Side-chain swaps in a minibinder against an actinomycete PIN domain

The target, a PIN domain-containing protein from Actinomycetes: MSDGIVLDHHALLALGRGHRVLSGFIVAAHEDPLYTVIVPALCLAEATRSRPGIATHLAQLPAVEVASIDRIVADTMGRIAASFFPEQGWPILHAAAVSMTTGWEVATLEAKEYHGLGAPLLPVTGA

The starting binder, 76 residues long: MLKLKVDLNGEVFEYEDEEAKEKAKEIVEELKKLGVELDPSFDPGVLNAPYVFFFPTLDGEEANLILEIEEEDEDN

Folding the sequences together gives this model.
Amino acid sequence: MSDGIVLDHHALLALGRGHRVLSGFIVAAHEDPLYTVIVPALCLAEATRSRPGIATHLAQLPAVEVASIDRIVADTMGRIAASFFPEQGWPILHAAAVSMTTGWEVATLEAKEYHGLGAPLLPVTGA
Amino acid sequence: MLKLKVDLNGEVFEYEDEEAKEKAKEIVEELKKLGVELDPSFDPGVLNAPYVFFFPTLDGEEANLILEIEEEDEDN
Repeated sequence: MSDGIVLDHHALLALGRGHRVLSGFIVAAHEDPLYTVIVPALCLAEATRSRPGIATHLAQLPAVEVASIDRIVADTMGRIAASFFPEQGWPILHAAAVSMTTGWEVATLEAKEYHGLGAPLLPVTGA
Repeated sequence: MLKLKVDLNGEVFEYEDEEAKEKAKEIVEELKKLGVELDPSFDPGVLNAPYVFFFPTLDGEEANLILEIEEEDEDN
């Protein structure tokens, strides 16, 4: 059974600035082949709006995976959205769906955006 | 003994004691010159913690830097 963490767009915007907790996830994944850092593709797209070039930085971190939206994730996102559509929209739902399918927590600086979605969260403090 | 491990895009350099202190200061100043906004939680005085930085090189390429600052006890 592998372990890992989901980074949403809020975490992506904080990453790469020497953030102590988020940096720890990256290094842990580099040192442990059984530990994965996963980035939902819609969260990457959202982060890119504010931080162009972040996809290139992530590509240079070999232990970081970008999760696409396959049939199972899309179905999960749609089922959640039928009950509640979060204010920030599809990136939040993508992160929640990836978290629910992997069992890994979403690391985020905006945990309130996930209220009521049922995904396990790891709130991260930031600036 | 103070140890500094620097990983620049996968290439690893290691420094000890006074060289580690001098290199750490140099790296922080270079990041600031490159316009990197440092997170408030970044504190080079906090030992045994890794830090990841994203920055553009002078050639405009995107680069990553990982710093690990450790202090090991000496045998008595």

The site comprises a target loop from Leu15 to His19, helical residues from Arg20 to Glu31, and a second patch around His57. The binder meets it with a loop that includes positions 37 to 42 and with its third and fourth strands. All structures and outcomes described here are computed, and none has been tested by experiment. Each mutant is built on the current lead, at first the starting binder, and compared with it.

The first mutant is L38G+F53I+E62Q+A63L. Binder Leu38 grazes target Arg17, and Phe53 lies against target Arg17 and Gly18, while Glu62 and Ala63 hydrogen-bond to target His57. In the calculations, the combination appears to compromise binding severely. No reliable complex emerges, and the damage cannot be assigned to any one swap.

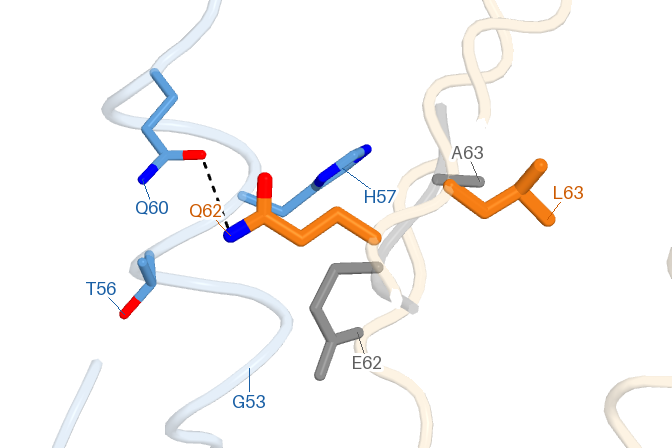
E62Q and A63L near target Gly53, Thr56, His57 and Gln60, with old side chains gray, new ones orange and target residues blue. In every panel, a dashed line is a polar contact in that particular model; a bond that most other predictions lack is treated as absent in the text.

D39Q changes a binder aspartate that pairs backbone to backbone with target Arg17 and rests on Arg17 and His19. The predicted consequence for complex formation is a loss. Glutamine keeps these contacts and adds target Gly18 and the backbone of Gly126, though binder Ser41 loses its bond to target Arg20. Removing a negative charge beside an arginine may cost more than the new contacts return.

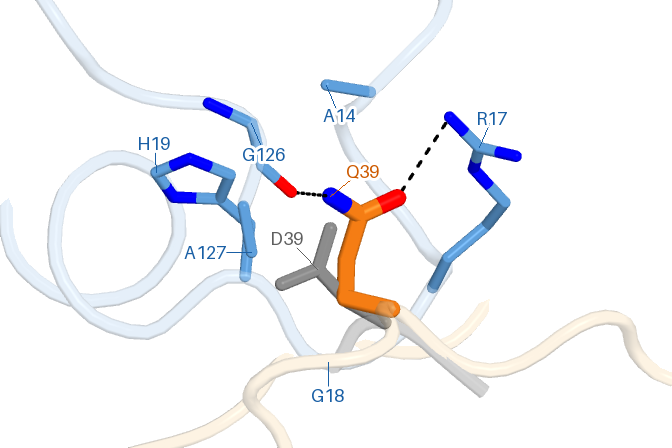
D39Q beside target Arg17, Gly18, His19 and Gly126.

E37D shortens the binder side chain that forms a salt bridge with target Arg17. Predicted binding stays put, and so does the lead. Aspartate preserves the bridge and adds a hydrogen bond from its backbone, suggesting that either acid can serve this arginine.

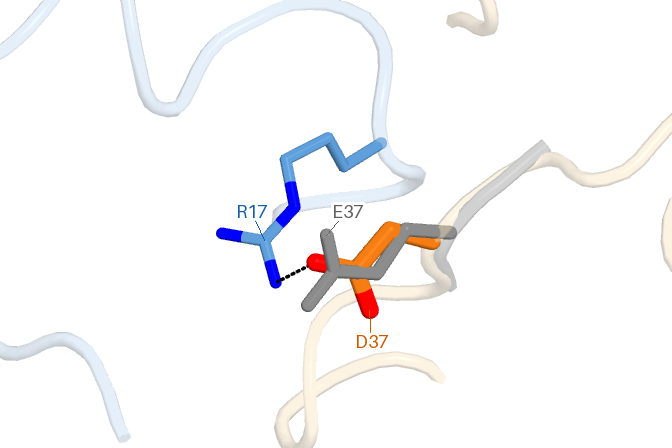
E37D beside target Arg17.

A49E replaces an alanine in the binder's third strand that has no lasting target contact. With glutamate in place, the target is predicted to be engaged less well than by the current lead. The complex cannot be placed with confidence, so no contact explains the decline.

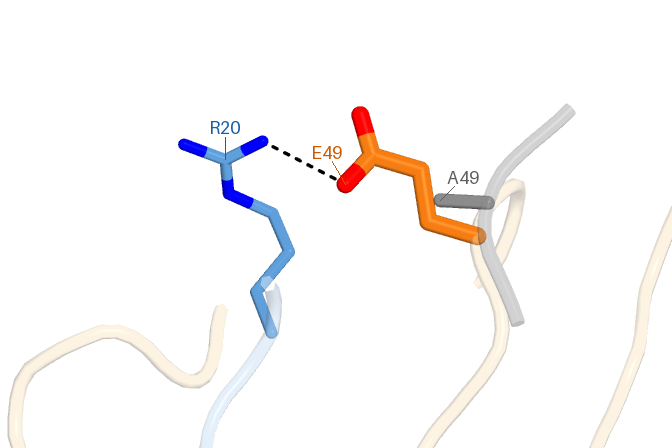
A49E near target Arg20.

E37D+S41D+F53S+N64L alters the binder's salt bridge to target Arg17, the Ser41 hydrogen bond to the backbone of target Arg20, and the Phe53 ring on target Arg17 and Gly18. It also replaces binder Asn64, which hydrogen-bonds to target His57. The set leaves the modelled hold much looser, with no dependable binding geometry. E37D is harmless alone, which directs suspicion toward the other swaps without separating them.

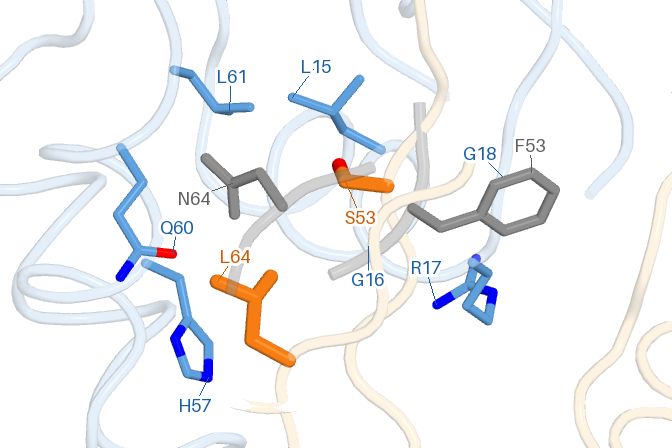
F53S and N64L with target Leu15 to Gly18, His57, Gln60 and Leu61.

P50S exchanges a third-strand proline that rests on target Val27. In the model it appears to boost binding, and the mutant becomes the current lead. Serine keeps that contact, while binder Phe54 gains target Arg51 and binder Glu68 gains target Val27. Proline lacks a backbone NH and restricts a strand's shape, so its removal may let the strand settle more comfortably.

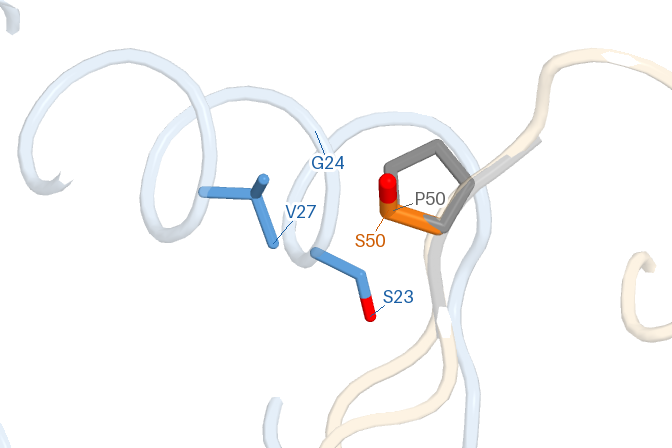
P50S near target Ser23, Gly24 and Val27.

L58K puts lysine in place of a binder loop leucine with no regular target contact. The computed effect on complex formation is a gain, and L58K joins P50S in the lead. Lysine makes no steady contact either, so the interface offers no explanation. A charged residue may simply suit this loop better than a hydrophobic one.

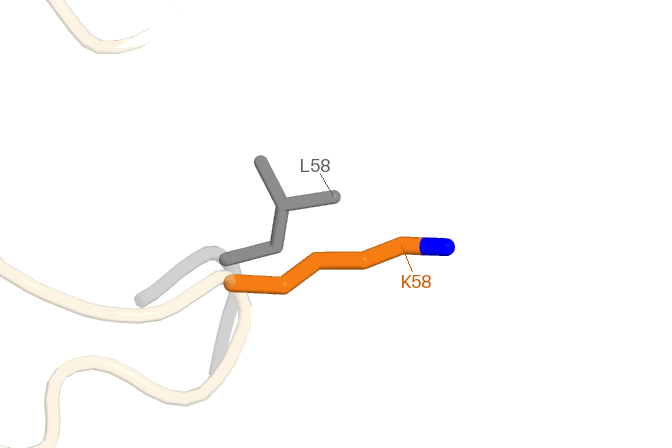
L58K, with no target residue near enough to draw.

E62L replaces a fourth-strand glutamate that lies against target Gly53, Thr56 and His57, bonding to His57 through its side chain and to target Gln60 through its backbone. Predicted binding goes down sharply, and the swap is dropped. Leucine retains the packing but neither hydrogen bond. In this lead, nonpolar contact apparently fails to make up for the lost polar interactions.

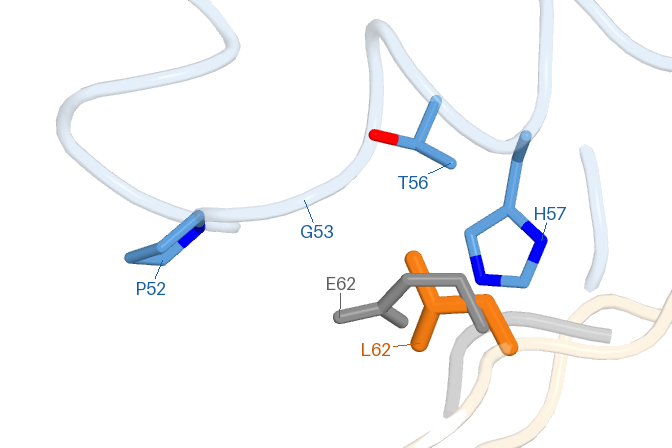
E62L beside target Pro52, Gly53, Thr56 and His57.

N64I changes the binder asparagine that rests on target His57 and hydrogen-bonds to both its backbone and its side chain. With isoleucine there, the target is expected to be engaged far less well. The new residue touches target His57, Gln60 and Leu61, but the hydrogen bonds vanish, as does the one from neighboring binder Ala63. An amide can both donate and accept hydrogen bonds, and that ability probably matters more here than added hydrophobic surface.

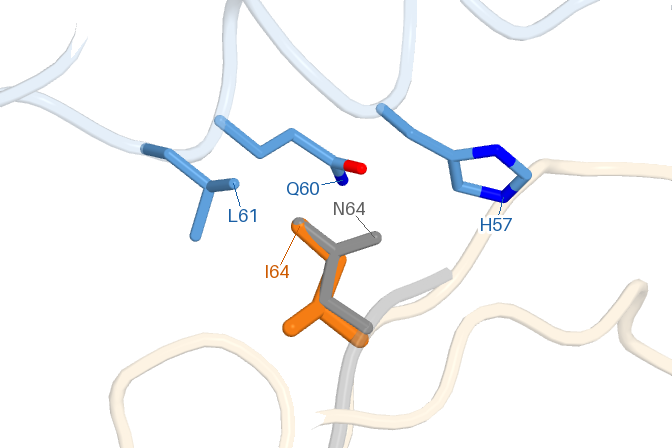
N64I beside target His57, Gln60 and Leu61.

S41D swaps the binder serine that hydrogen-bonds to the backbone of target Arg20. It leaves the predicted hold about as it was and is not kept. Aspartate finds no steady partner, and binder Ala49 comes to touch target Arg20. The serine's bond therefore seems dispensable.

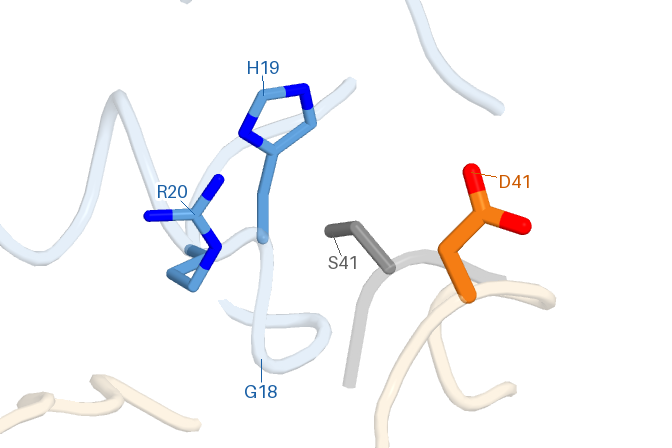
S41D near target Gly18, His19 and Arg20.

P40K replaces the binder loop proline that touches Ala127, the target's last residue. By the calculations it appears to be neutral, so proline stays. Lysine touches the same alanine, and this peripheral position probably has room for a long, charged side chain.

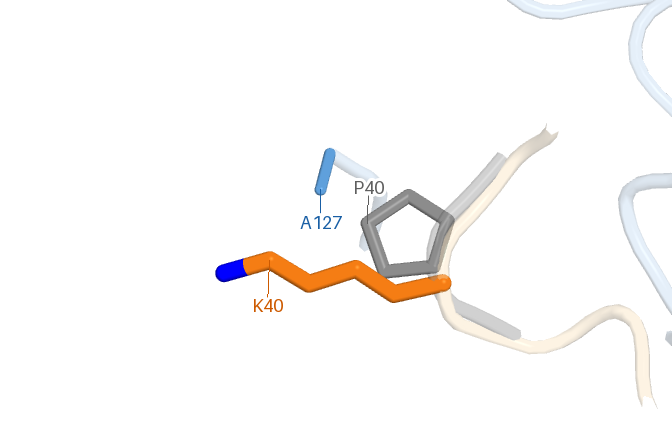
P40K beside target Ala127.

Y51H+F54T+E62M+A63E spans both contacting strands. Binder Tyr51 rests on target Gly18 and Arg20, Phe54 sits among target Leu15, Gly16, Arg51, His57 and Leu61, and Glu62 and Ala63 bond to target His57. The predicted consequence is a large loss. Histidine adds a bond to the backbone of target Gly18, and threonine still pairs with target Gly16 but gives up most of the ring's packing. Binder Met62 only touches target His57, Glu63 makes no steady contact, and the unchanged Asn64 loses His57 altogether. That patch seems to come undone, although no single swap can be blamed.

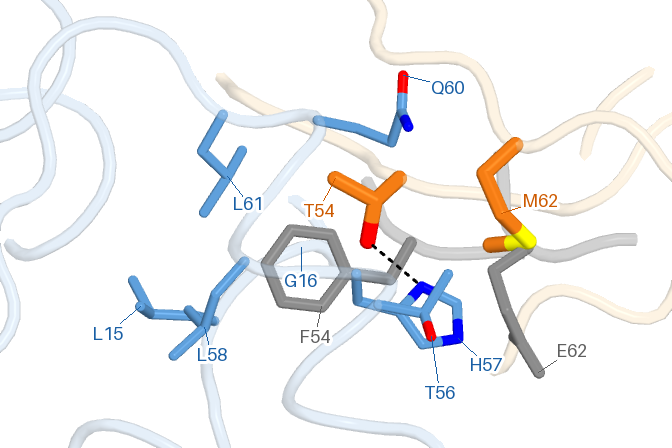
F54T and E62M with target Leu15, Gly16, Thr56, His57 and Leu61.

P40I returns to the binder proline beside target Ala127. Computed binding holds level, and the lead is unchanged. Isoleucine reaches target Gly126 as well, but extra contact with a probably mobile chain end seems to be worth little.

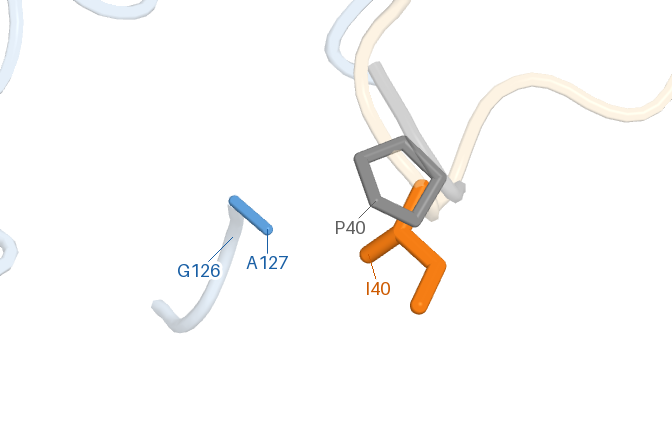
P40I beside target Gly126 and Ala127.

In N9L+F42Y+F55I+A63R, binder Asn9 and Phe55 only brush target Gln60 and His57, respectively. Binder Phe42 rests on target Gly18, and the Ala63 backbone bonds to target His57. With these swaps in place, the modelled engagement is poorer than the current lead's. All the new side chains make only glancing contact, and binder positions 62 and 63 both lose their bonds to target His57. Weaker contact with that histidine may contribute, but the swaps are not tested separately.

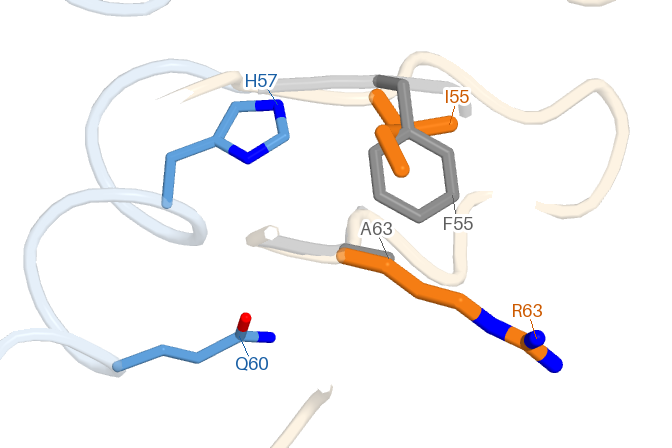
A63R and F55I near target His57 and Gln60.

F42V+L47V+P56Y+E62L changes binder Phe42 on target Gly18, along with Leu47 and Pro56, which have no steady target contacts. It also removes Glu62 and its side-chain bond to target His57. The set leaves the predicted hold tighter, and all four swaps enter the lead. Binder Val42 still meets target Gly18, Val47 stays clear, Tyr56 grazes target Gly53 and His57, and Leu62 lies on target Thr56 and His57. Binder Phe54 trades target Arg51 for Leu58, and the Ala63 bond to target His57 lapses.

Since E62L alone is strongly unfavorable, its effect evidently depends on the accompanying swaps. Tyr56 approaches the same target patch and might complement the leucine, but no mutant isolates its contribution.

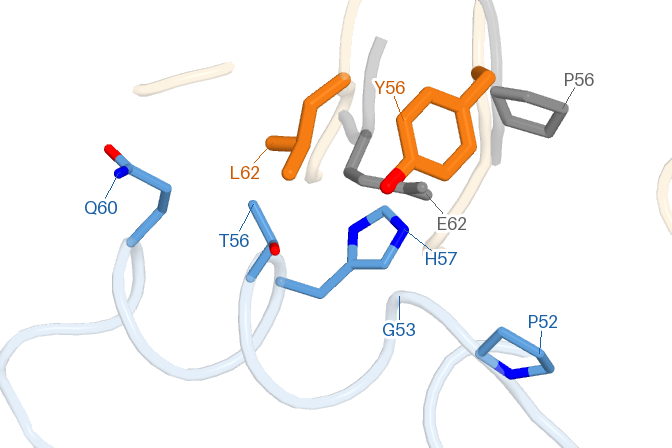
E62L and P56Y near target Gly53, Thr56, His57 and Gln60.

Y51F removes the hydroxyl from the binder tyrosine lying on target Gly18. In the model it appears to be neutral, and tyrosine is retained. Phenylalanine makes the same contact, which suggests that the ring suffices against the flat surface a glycine presents.

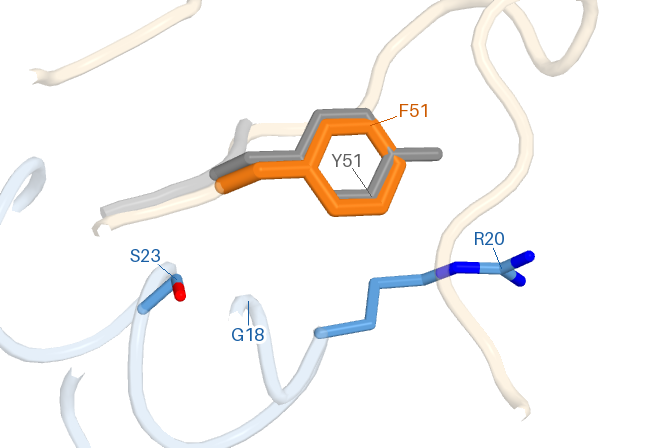
Y51F near target Gly18, Arg20 and Ser23.

Y15I+S50E+A63P+N64L alters binder Tyr15, which has no steady target contact, Ser50 on target Val27, Ala63 at the edge of target His57, and Asn64, which bonds to that histidine. The computed result for complex formation is a heavy loss, and no trustworthy complex is obtained. Losing the asparagine fits the N64I result, though a proline within a strand or a charge against target Val27 could also contribute.

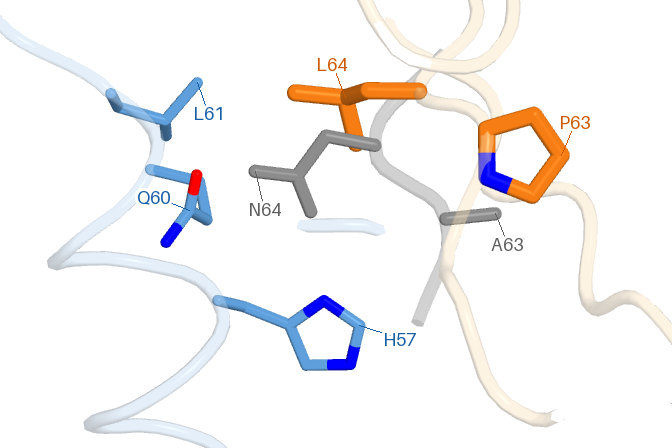
N64L and A63P laid onto the earlier design's pose, near target His57, Gln60 and Leu61.

G45N adds a side chain at a binder loop position without lasting target contact. Predicted binding stays where it is, and the swap is not adopted. Asparagine remains clear of the target, and a new hydrogen bond from binder Tyr51 to target Arg20 brings no evident benefit.

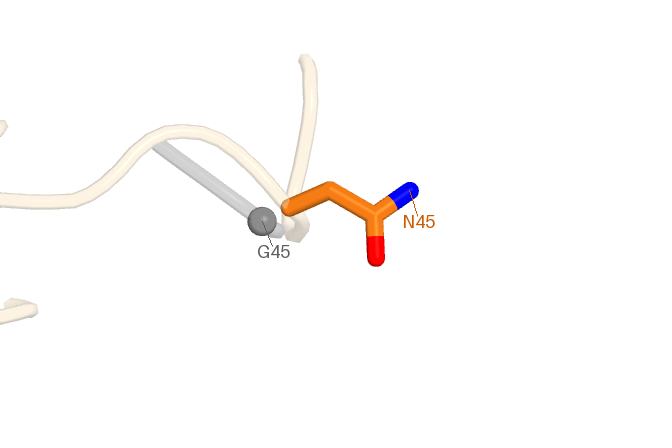
G45N, with no target residue near enough to draw.

The best design carries F42V+L47V+P50S+P56Y+L58K+E62L. It has a confidently modelled interface and is predicted to bind far better than the starting binder.

Its sequence is: MLKLKVDLNGEVFEYEDEEAKEKAKEIVEELKKLGVELDPSVDPGVVNASYVFFFYTKDGELANLILEIEEEDEDN

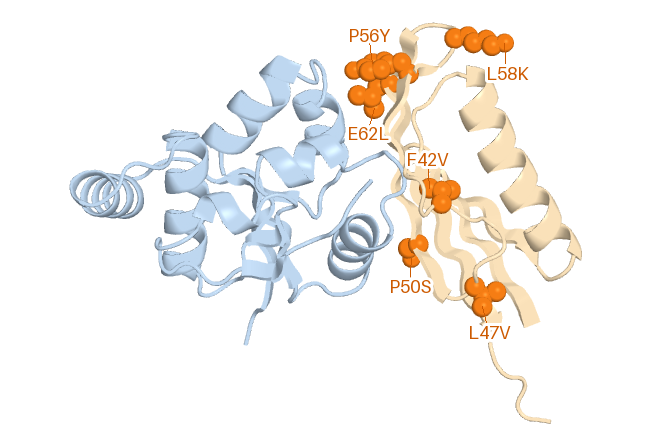
The final complex, with the target pale blue, the binder pale orange and side chains that differ from the start as orange spheres.

The predictions favor a binder that pairs its backbone with the target's Gly16 to Gly18 loop, here through Asp39, Val52 and Phe54. Target Arg17 is well served by either acid at binder position 37 and by aspartate rather than glutamine at 39. Binder Val52 covers target Ser23 and Ile26, Phe53 lies on target Arg17 and Gly18, and Phe54 fits among target Leu15, Ile54, His57, Leu58 and Leu61. Keeping both phenylalanines looks prudent, although they are only ever replaced alongside other swaps.

At target His57, the predictions favor the hydrogen-bonding asparagine at binder position 64, and every mutant with a hydrophobic replacement there fares much worse. Leucine at 62 is favored only in the company of F42V+L47V+P56Y. Serine is preferred to proline at binder position 50 and lysine to leucine at 58, while glutamate at 49 is best avoided. Binder positions 40, 41, 45 and 51 tolerate the single swaps tried, and extra contact at the rim of the site brings no predicted gain by itself.